# Side-chain changes in a minibinder against a limonene-1,2-epoxide hydrolase domain

The target was a limonene-1,2-epoxide hydrolase domain-containing protein from Actinomycetes.

Target sequence: MPSTDGEHIVHDFLTRMGPTPADVRRTMDAFLTDDCVWQNPGSPVCRGKQEIFALLPPGFARLELRFRHMATAGEAVLAERIESMYLADGTPIALNLKVMAAFELRNGRISAWRDYYDPTRLISESPDW

Starting binder sequence: GEEEEEARFIKEVKALKKALKEFKDLDDEEFAKKMLEYIKENGMDPPELVKKVESSDKDMIKVTMVQYLFQKR

In silico complex, binder last:
């Protein structure tokens, strides 16, 4: 019986994260452990699904996530993505944001999720790099 | 309600985006001065936020304002 591949799980997580808030919540609920810790430079550390759900911006309407490259290093799955997030009136709060992420899994679910990106790009539109 | 919270957040995001665009070419000192005026004009001036903005360069001010906006809700 084939075992769960952490890269497949993370790839599926990232490709099913959107476009709608319902898709995002459903995917997070299915792929994250209840005690998942999410760290990112734009917010305080989130401990558990309830804090993660609470961080989703009010009026968030669409997440566009474009998966790029992935690698496994020891216990971590590393993944590169480009992300845009829009509010209900079409206002972007992130536009083509470059994100590197590290994921750790427990029992086939993501238990640690660390995003690395330039937080000065949140709310502000595009510096080129 | 939820609809009011959503509309308020969207309005606050758009206002901050406009301010950041308007101030983008200012040096650190003038950017901080303008951001402090913005904070005061929008009723967002708790002492800890003011202190942080006063002691930060432009990039740190941008991050500070984004974090404050997302946490204030």
């Amino acid at each position: 019986m084939p075992s769960t591949d952490g890269e497949h799980i993370v790839h599926d997580f990232l490709t099913r994260m959107g476009p709608t808030p319902a898709d995002v919540r459903r995917t997070m609920d299915a792929f994250l452990t209840d005690d998942c810790v999410w760290q990112n430079p734009g917010s305080p550390v989130c401990r558990g699904k309830q804090e993660i759900f609470a961080l989703l911006p009010p009026g968030f309407a669409r997440l566009e996530l474009r998966f790029r490259h992935m690698a496994t290093a020891g216990e971590a799955v590393l993944a590169e993505r480009i992300e845009s997030m829009y509010l209900a009136d079409g206002t972007p709060i992130a536009l083509n944001l470059k994100v590197m992420a590290a994921f750790e899994l427990r029992n086939g679910r993501i238990s640690a999720w660390r995003d690395y990106y330039d937080p000065t790009r949140l709310i502000s539109e595009s510096p080129d790099w | 309600g939820e609809e009011e919270e959503e509309a308020r957040f969207i309005k606050e995001v758009k206002a901050l985006k406009k301010a950041l665009k308007e101030f983008k070419d200012l040096d650190d000192e003038e950017f901080a001065k303008k951001m402090l005026e913005y904070i005061k004009e929008n009723g967002m001036d708790p002492p800890e936020l003011v202190k942080k903005v006063e002691s930060s360069d432009k990039d740190m001010i941008k991050v500070t304002m984004v974090q404050y906006l997302f946490q204030k809700r």

Every structure and binding outcome described here was computed, and none was measured.

## Trial 1: binder position 73

Changing R to N at position 73 was predicted to be tolerated, with binding about equal to that of the incumbent (the best design so far, here the starting one). R73, in the binder's terminal loop, had hydrogen-bonded to the backbone of target A54 and rested against target P58. The shorter asparagine kept only the P58 contact, while binder Q67 gained one with target G42. The hydrogen bond therefore seemed dispensable. The change was not kept.

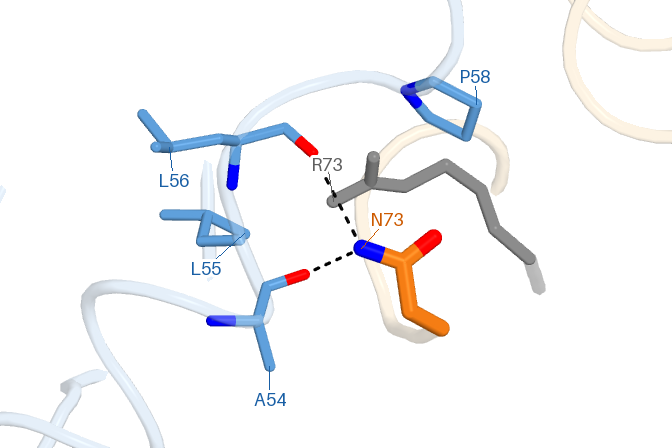
R to N at position 73 near target A54, L55, L56 and P58, with the old binder laid onto the new pose, the old side chain gray, the new one orange and target residues blue. In every panel, a dashed line is a polar contact in that particular model; the description keeps to bonds found in a majority of the models.

## Trial 2: binder position 5

With E to D at position 5, the modelled interaction was essentially unchanged, and the incumbent stayed. E5, early in helix 1, had lain against target P58. Aspartate, one methylene shorter, only grazed that proline, and binder F70 picked up target P57. The contact from position 5 apparently contributed little.

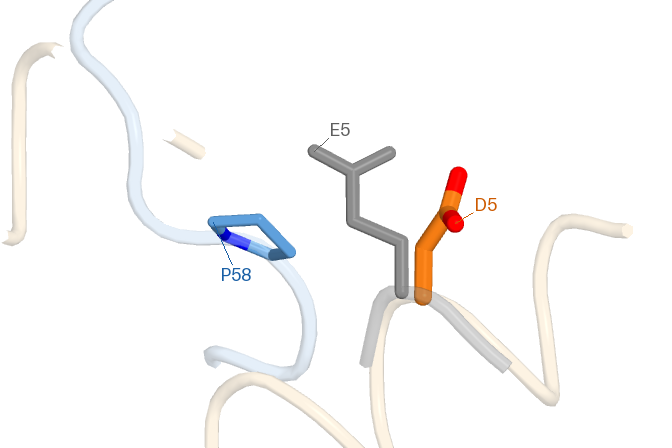
E to D at position 5, beside target P58.

## Trial 3: binder positions 70 and 73

Together, F to A at position 70 and R to F at position 73 were predicted to be severely damaging, and both were dropped. No reliable complex emerged. F70, in helix 4, had covered target I123, and R73 had reached target A54 and P58. Because arginine had already proved replaceable, losing the large hydrophobic ring at 70 was the likelier cause, although phenylalanine at 73 was never tested alone.

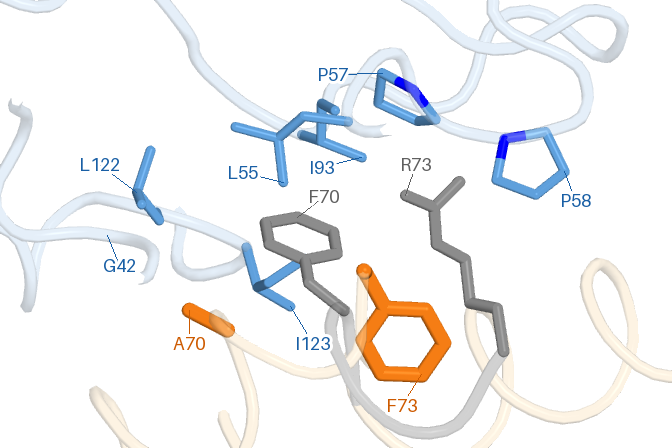
F to A at position 70 and R to F at position 73, laid onto the earlier pose near target L55, P57, P58, I93 and I123.

## Trial 4: binder position 10

Replacing I with A at position 10 was predicted to strengthen binding, and this variant became the incumbent. Both side chains touched target L87 from helix 1, but with alanine the binder shifted. Binder F9 gained target G59 and I93, and binder K14 gained target L87. In exchange, binder E6 left target P58, and binder K17 lost its contact with target T91 and its hydrogen bond to the I123 backbone. The small methyl group probably let the helix settle so that F9 fitted the hydrophobic surface more fully.

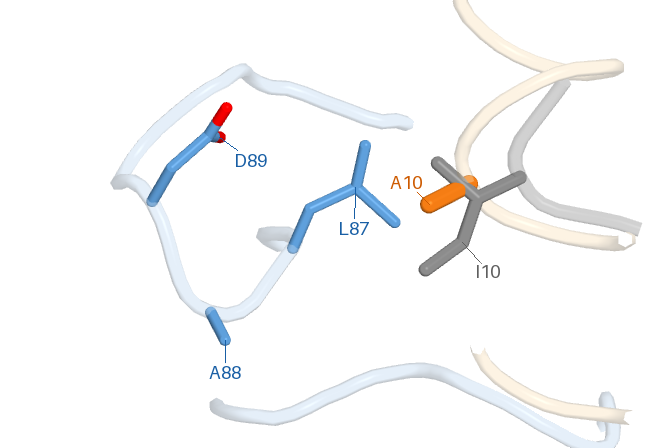
I to A at position 10, beside target L87, A88 and D89.

## Trial 5: binder position 10

The modelled interaction got weaker with A to S at position 10, so alanine remained. Serine still touched target L87. Binder V63 lost target T120, while binder K17, L20 and Q67 gained target T91, I123 and G42, respectively, and binder K72 moved away from the like charge of target R25. These shifts did not clearly explain the decline. A polar hydroxyl may simply have suited the leucine surface, and the helix itself, less well than a methyl group.

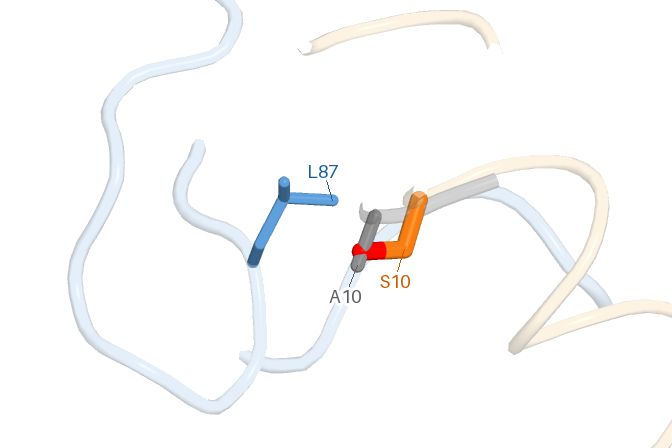
A to S at position 10, beside target L87.

## Trial 6: binder position 55

S to N at position 55 left predicted binding about where it was and was not adopted. Neither residue, in helix 3, made lasting contact with the target, which was consistent with a neutral exchange of small polar groups away from the interface.

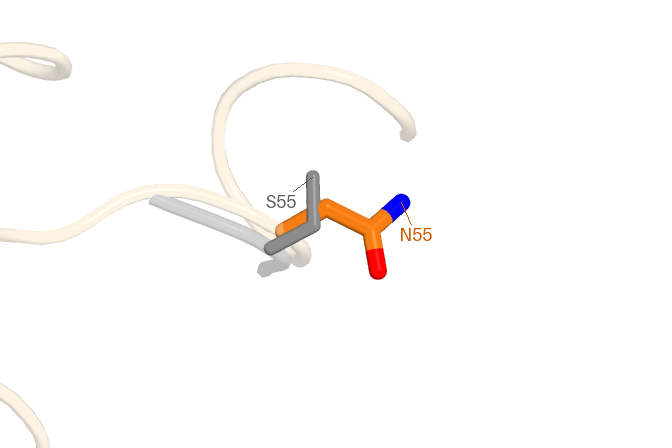
S to N at position 55, with no target residue close enough to be drawn.

## Trial 7: binder positions 17 and 62

A variant carrying K to M at position 17 and K to F at position 62 was expected to be a much weaker binder and was discarded. Its placement on the target was uncertain. In the incumbent, K17 of helix 1 had hydrogen-bonded to the target P92 backbone, lain along I123 and formed a salt bridge with E125. K62 of helix 4 had touched target T120. Methionine could supply neither polar interaction, a plausible cost, but the bulky ring at 62 may also have interfered.

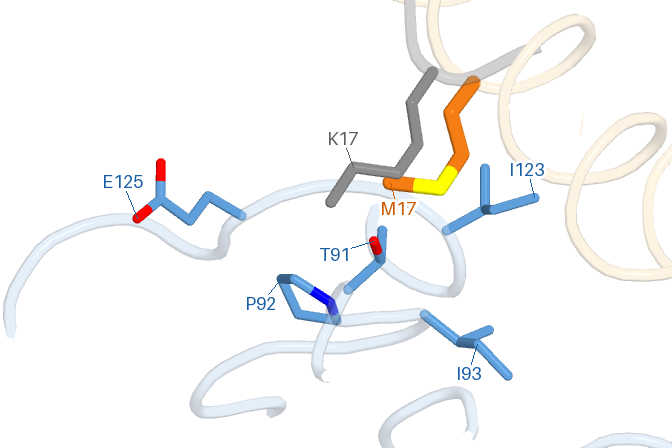
K to M at position 17, near target T91, P92, I93, I123 and E125.

## Trial 8: binder position 14

On its own, K to Y at position 14 was predicted to weaken binding sharply, leaving no trustworthy pose. K14, in helix 1, had laid its aliphatic stem against target L87 and T91 and paired its charge with target D89. Tyrosine removed that charge and put a rigid ring in place of a flexible chain. The site appeared to need lysine's charge, its slender shape or both, and K14 was retained.

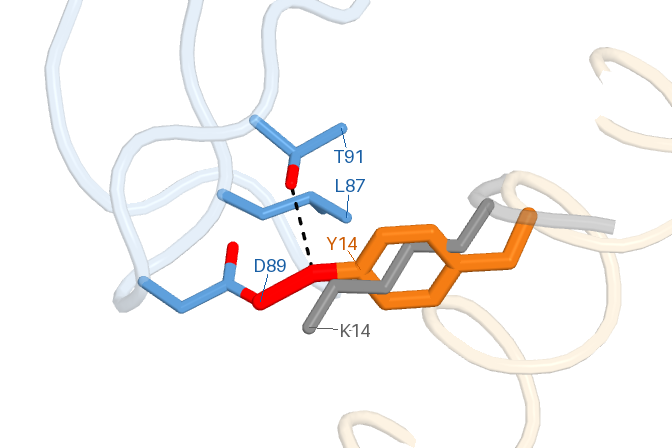
K to Y at position 14, near target L87, D89 and T91.

## Trial 9: binder positions 13 and 70

The combination of V to M at position 13 and F to I at position 70 was predicted to be highly damaging and was rejected. The binder could not be placed with confidence. V13 had sat against target L87 and I93, and F70 against target P57 and I93, so the two helices converged on the same isoleucine. Both replacements were hydrophobic, which suggested that shape mattered here. Methionine may have crowded the site, or isoleucine may have fallen short of the ring's reach.

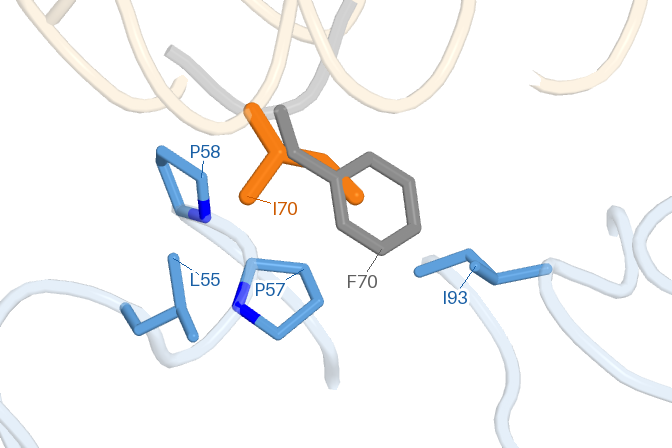
F to I at position 70, near target L55, P57, P58 and I93.

## Trial 10: binder positions 17 and 63

With K to L at position 17 and V to R at position 63, the modelled interaction got much weaker, and neither change was kept. L17 touched target I123, S124 and E125 but lacked lysine's salt bridge and backbone hydrogen bond. In helix 4, R63 held target P119 but lost valine's contact with T120. Binder K21 took over the salt bridge to target E125, yet binder F9, D59 and Q67 lost, respectively, target I93, T120 and a hydrogen bond to the G42 backbone. Either change could have unsettled the fit, and the substitute ion pair evidently did not make up for it.

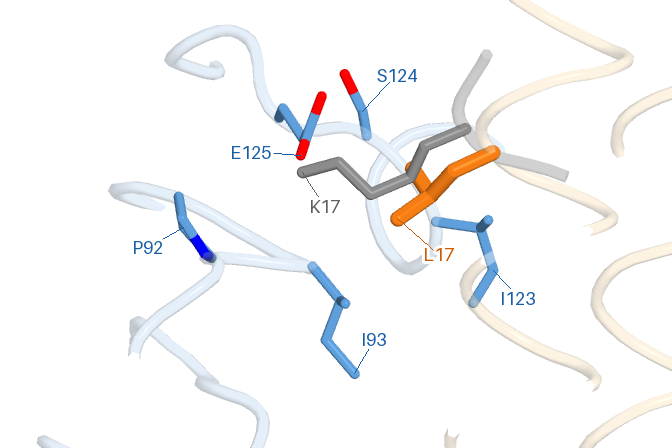
K to L at position 17, near target P92, I93, I123, S124 and E125.

## Trial 11: binder positions 9 and 63

F to Y at position 9, paired with V to I at position 63, was predicted to weaken binding greatly, so the incumbent stood. F9 had spanned target P57, P58, G59, L87 and I93. Tyrosine lost G59 and I93, and binder V13 also lost I93, although binder K17 regained target T91 and its hydrogen bond to the I123 backbone. I63 kept valine's contacts with target P119 and T120. This pattern pointed to a poor fit for the hydroxyl in a nonpolar site, without excluding an effect from position 63.

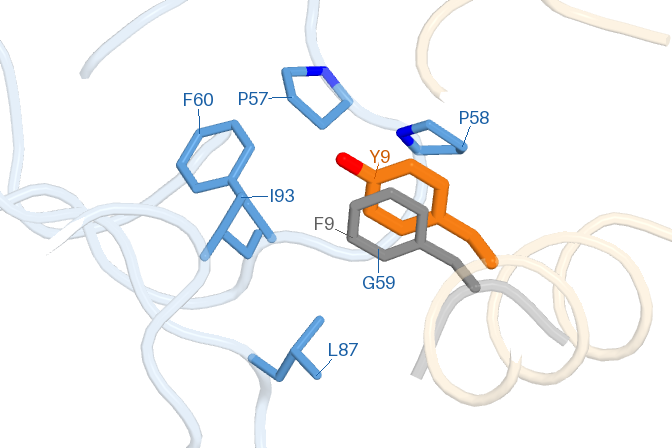
F to Y at position 9, near target P57, P58, G59, F60, L87 and I93.

## Trial 12: binder positions 69 and 73

Introducing L to N at position 69 and R to N at position 73 gave what was expected to be a far weaker binder, and the pair was set aside. No dependable pose was found. L69, in helix 4, had only brushed target I123, and R73 no longer held a stable target contact. Asparagine at 73 had been tolerated in the starting design, so position 69 was the stronger suspect. Its slight contact explained little, but a polar residue with low helix propensity might have destabilized the binder itself.

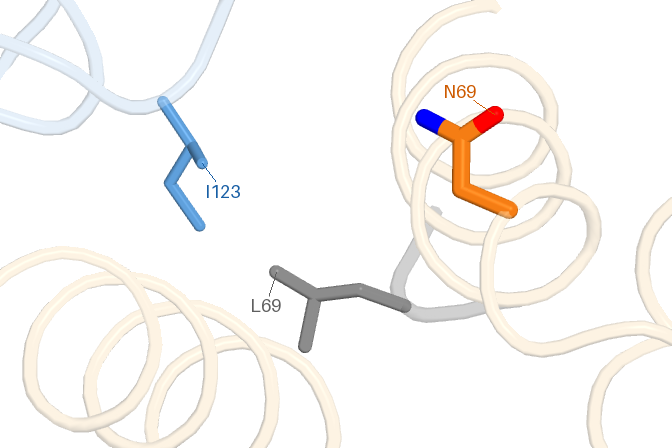
L to N at position 69, laid onto the earlier pose beside target I123.

## Trial 13: binder positions 13 and 69

V to L at position 13 together with L to V at position 69 was predicted to be very damaging, and neither was carried forward. The binding geometry could not be resolved. Leucine added bulk where V13 had met target L87 and I93, while valine shortened a side chain that had scarcely reached target I123. As in trial 9, enlarging position 13 accompanied a large loss, suggesting limited room, though a second change confounded both results.

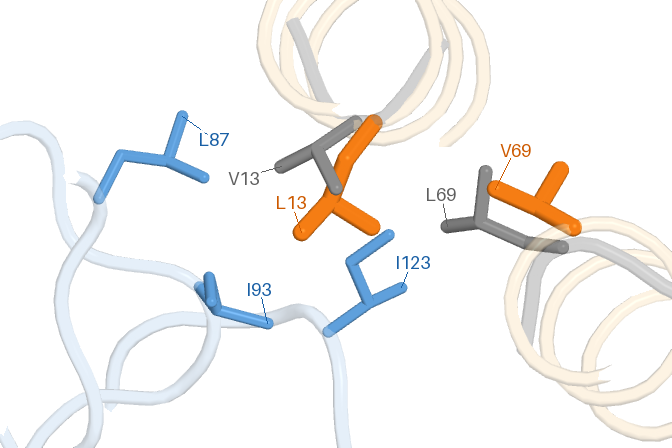
V to L at position 13 and L to V at position 69, laid onto the earlier pose near target L87, I93 and I123.

## Trial 14: binder positions 15 and 66

The modelled interaction got stronger with A to I at position 15 and V to T at position 66, and both entered the incumbent. Position 15, in helix 1, had no persistent target contact before or after. T66, in helix 4, touched target L122 and I123 just as the similarly shaped valine had. Binder L20 and F70 gained target I123, while binder K14 lost target L87. The benefit may have come from a subtle repacking around I123, but it could not be assigned to either change.

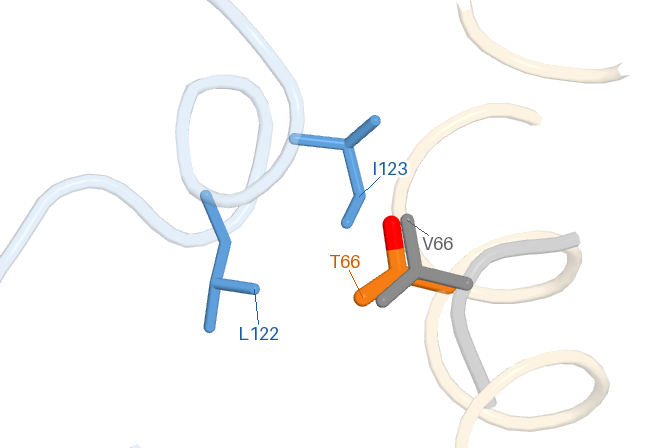
V to T at position 66, beside target L122 and I123.

## Trial 15: binder positions 51 and 66

Combining K to E at position 51 with T to V at position 66 was predicted to weaken binding, and the incumbent was retained. Position 51, in helix 3, stayed clear of the target, and V66 touched target L122 and I123 as threonine had. The contacts thus offered no explanation. The result fitted a preference for threonine at 66, but the charge reversal at 51 could also have been responsible.

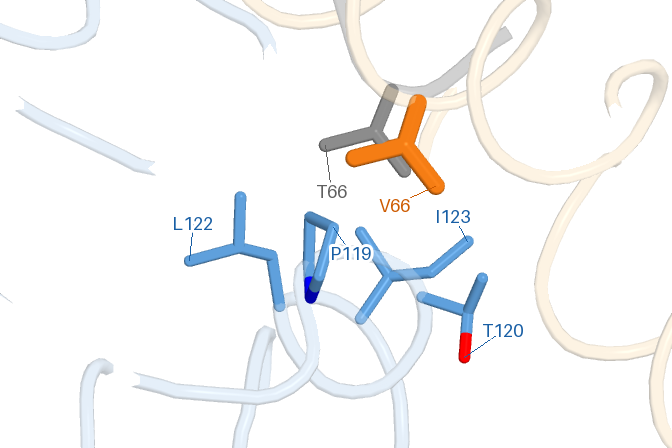
T to V at position 66, near target P119, T120, L122 and I123.

## Trial 16: binder positions 60 and 69

M to E at position 60 and L to I at position 69 were jointly predicted to be advantageous, and both were carried forward. In helix 4, neither methionine nor glutamate at 60 engaged the target steadily. L69 had by then come to rest on target I123, and isoleucine kept that contact, while binder K14 regained target L87. Isoleucine may have offered a better shape at the same size, or glutamate may have suited the binder's surface. The contacts did not distinguish these possibilities.

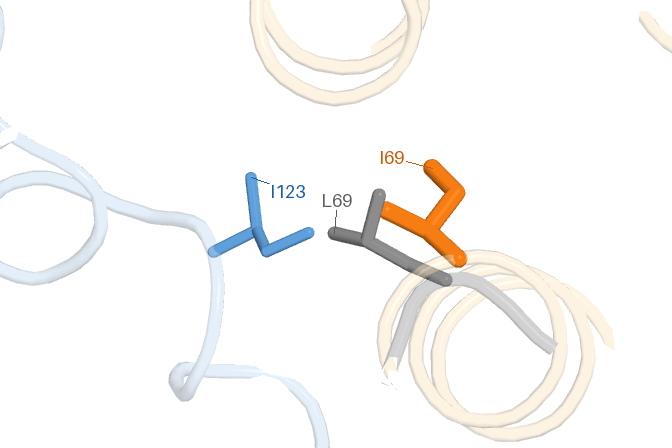
L to I at position 69, beside target I123.

## Trial 17: binder positions 10 and 66

With A to I at position 10 and T to V at position 66, the design was expected to be a much weaker binder, and both reversions were rejected. Each residue kept its target partners, L87 for position 10 and L122 and I123 for position 66. However, binder F9 lost target G59, binder K14 lost target T91, and binder E6 returned to target P58. This partly undid the rearrangement of trial 4, supporting the idea that bulk at 10 displaced helix 1. Valine at 66 may have added to the loss.

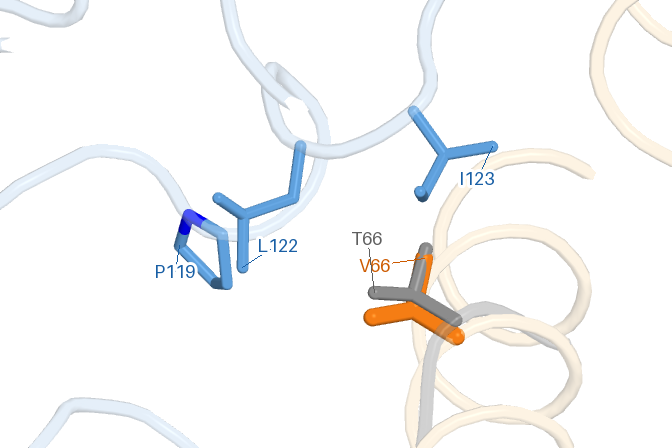
T to V at position 66, near target P119, L122 and I123.

## Trial 18: binder positions 10 and 70

The modelled interaction got weaker after A to L at position 10 and F to H at position 70, so the incumbent was unchanged. Leucine, like alanine, touched target L87. Histidine kept the ring contacts with target P57 and I123 but lost I93. A smaller, more polar ring probably covered this hydrophobic patch less well, and extra bulk at 10 may also have counted against the variant.

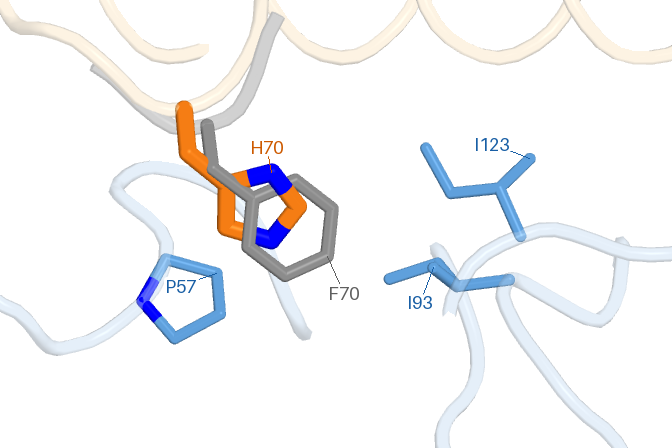
F to H at position 70, near target P57, I93 and I123.

## Trial 19: binder positions 12 and 21

E to Q at position 12 with K to P at position 21 was predicted to be severely damaging and was not kept. No credible complex was obtained. Neither E12 nor K21 had contacted the target consistently, so lost contacts did not account for the result. Both lay in helix 1, where proline, which lacks a backbone amide hydrogen, could have distorted the helix near K17. That seemed likelier than harm from the conservative glutamine, although the two were not separated.

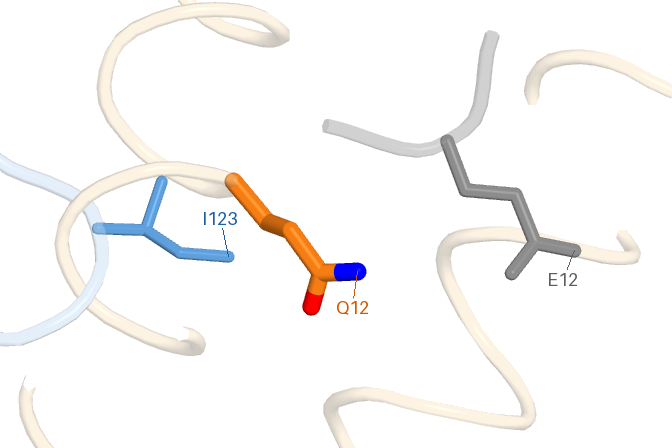
E to Q at position 12, laid onto the earlier pose near target I123.

## Best design and preferences of the target

The best design came from trial 16. It had a confidently modelled interface and was expected to be a far stronger binder than the starting design. It carried I to A at position 10, A to I at position 15, M to E at position 60, V to T at position 66 and L to I at position 69.

Final binder sequence: GEEEEEARFAKEVKILKKALKEFKDLDDEEFAKKMLEYIKENGMDPPELVKKVESSDKDEIKVTMTQYIFQKR

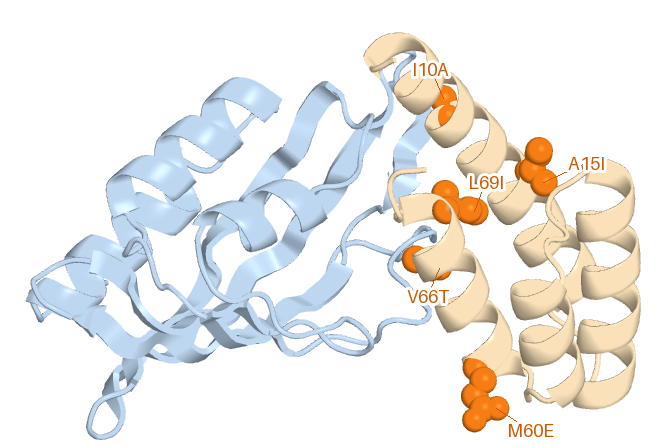
The whole final complex, with the target pale blue, the binder pale orange and side chains that differ from the start shown as orange spheres.

The predictions favored a closely fitted hydrophobic face formed by helices 1 and 4. Binder F9 and F70 covered the target surface running from P57 through I93 to I123, and every variant that replaced either ring fared worse, always alongside a second change. Target L87 was best met by small nonpolar residues: alanine at binder position 10, the only improvement traced to a single change, and valine at 13. Around target P119, T120, L122 and I123, the favored binder residues were the compact, branched V63, T66 and I69, supported by L16, though their individual contributions were unresolved.

At the edge of this patch, the predictions favored lysines at binder positions 14 and 17, whose stems lay on the target while their charges paired with target D89 and E125. Binder positions 5, 55 and 73 each accepted another polar residue. The changes to avoid, with the caveat that most were tested in pairs, were added bulk at 10 or 13, polar groups at 9, 10, 69 or 70, uncharged replacements for K14 or K17, arginine at 63, and proline within helix 1.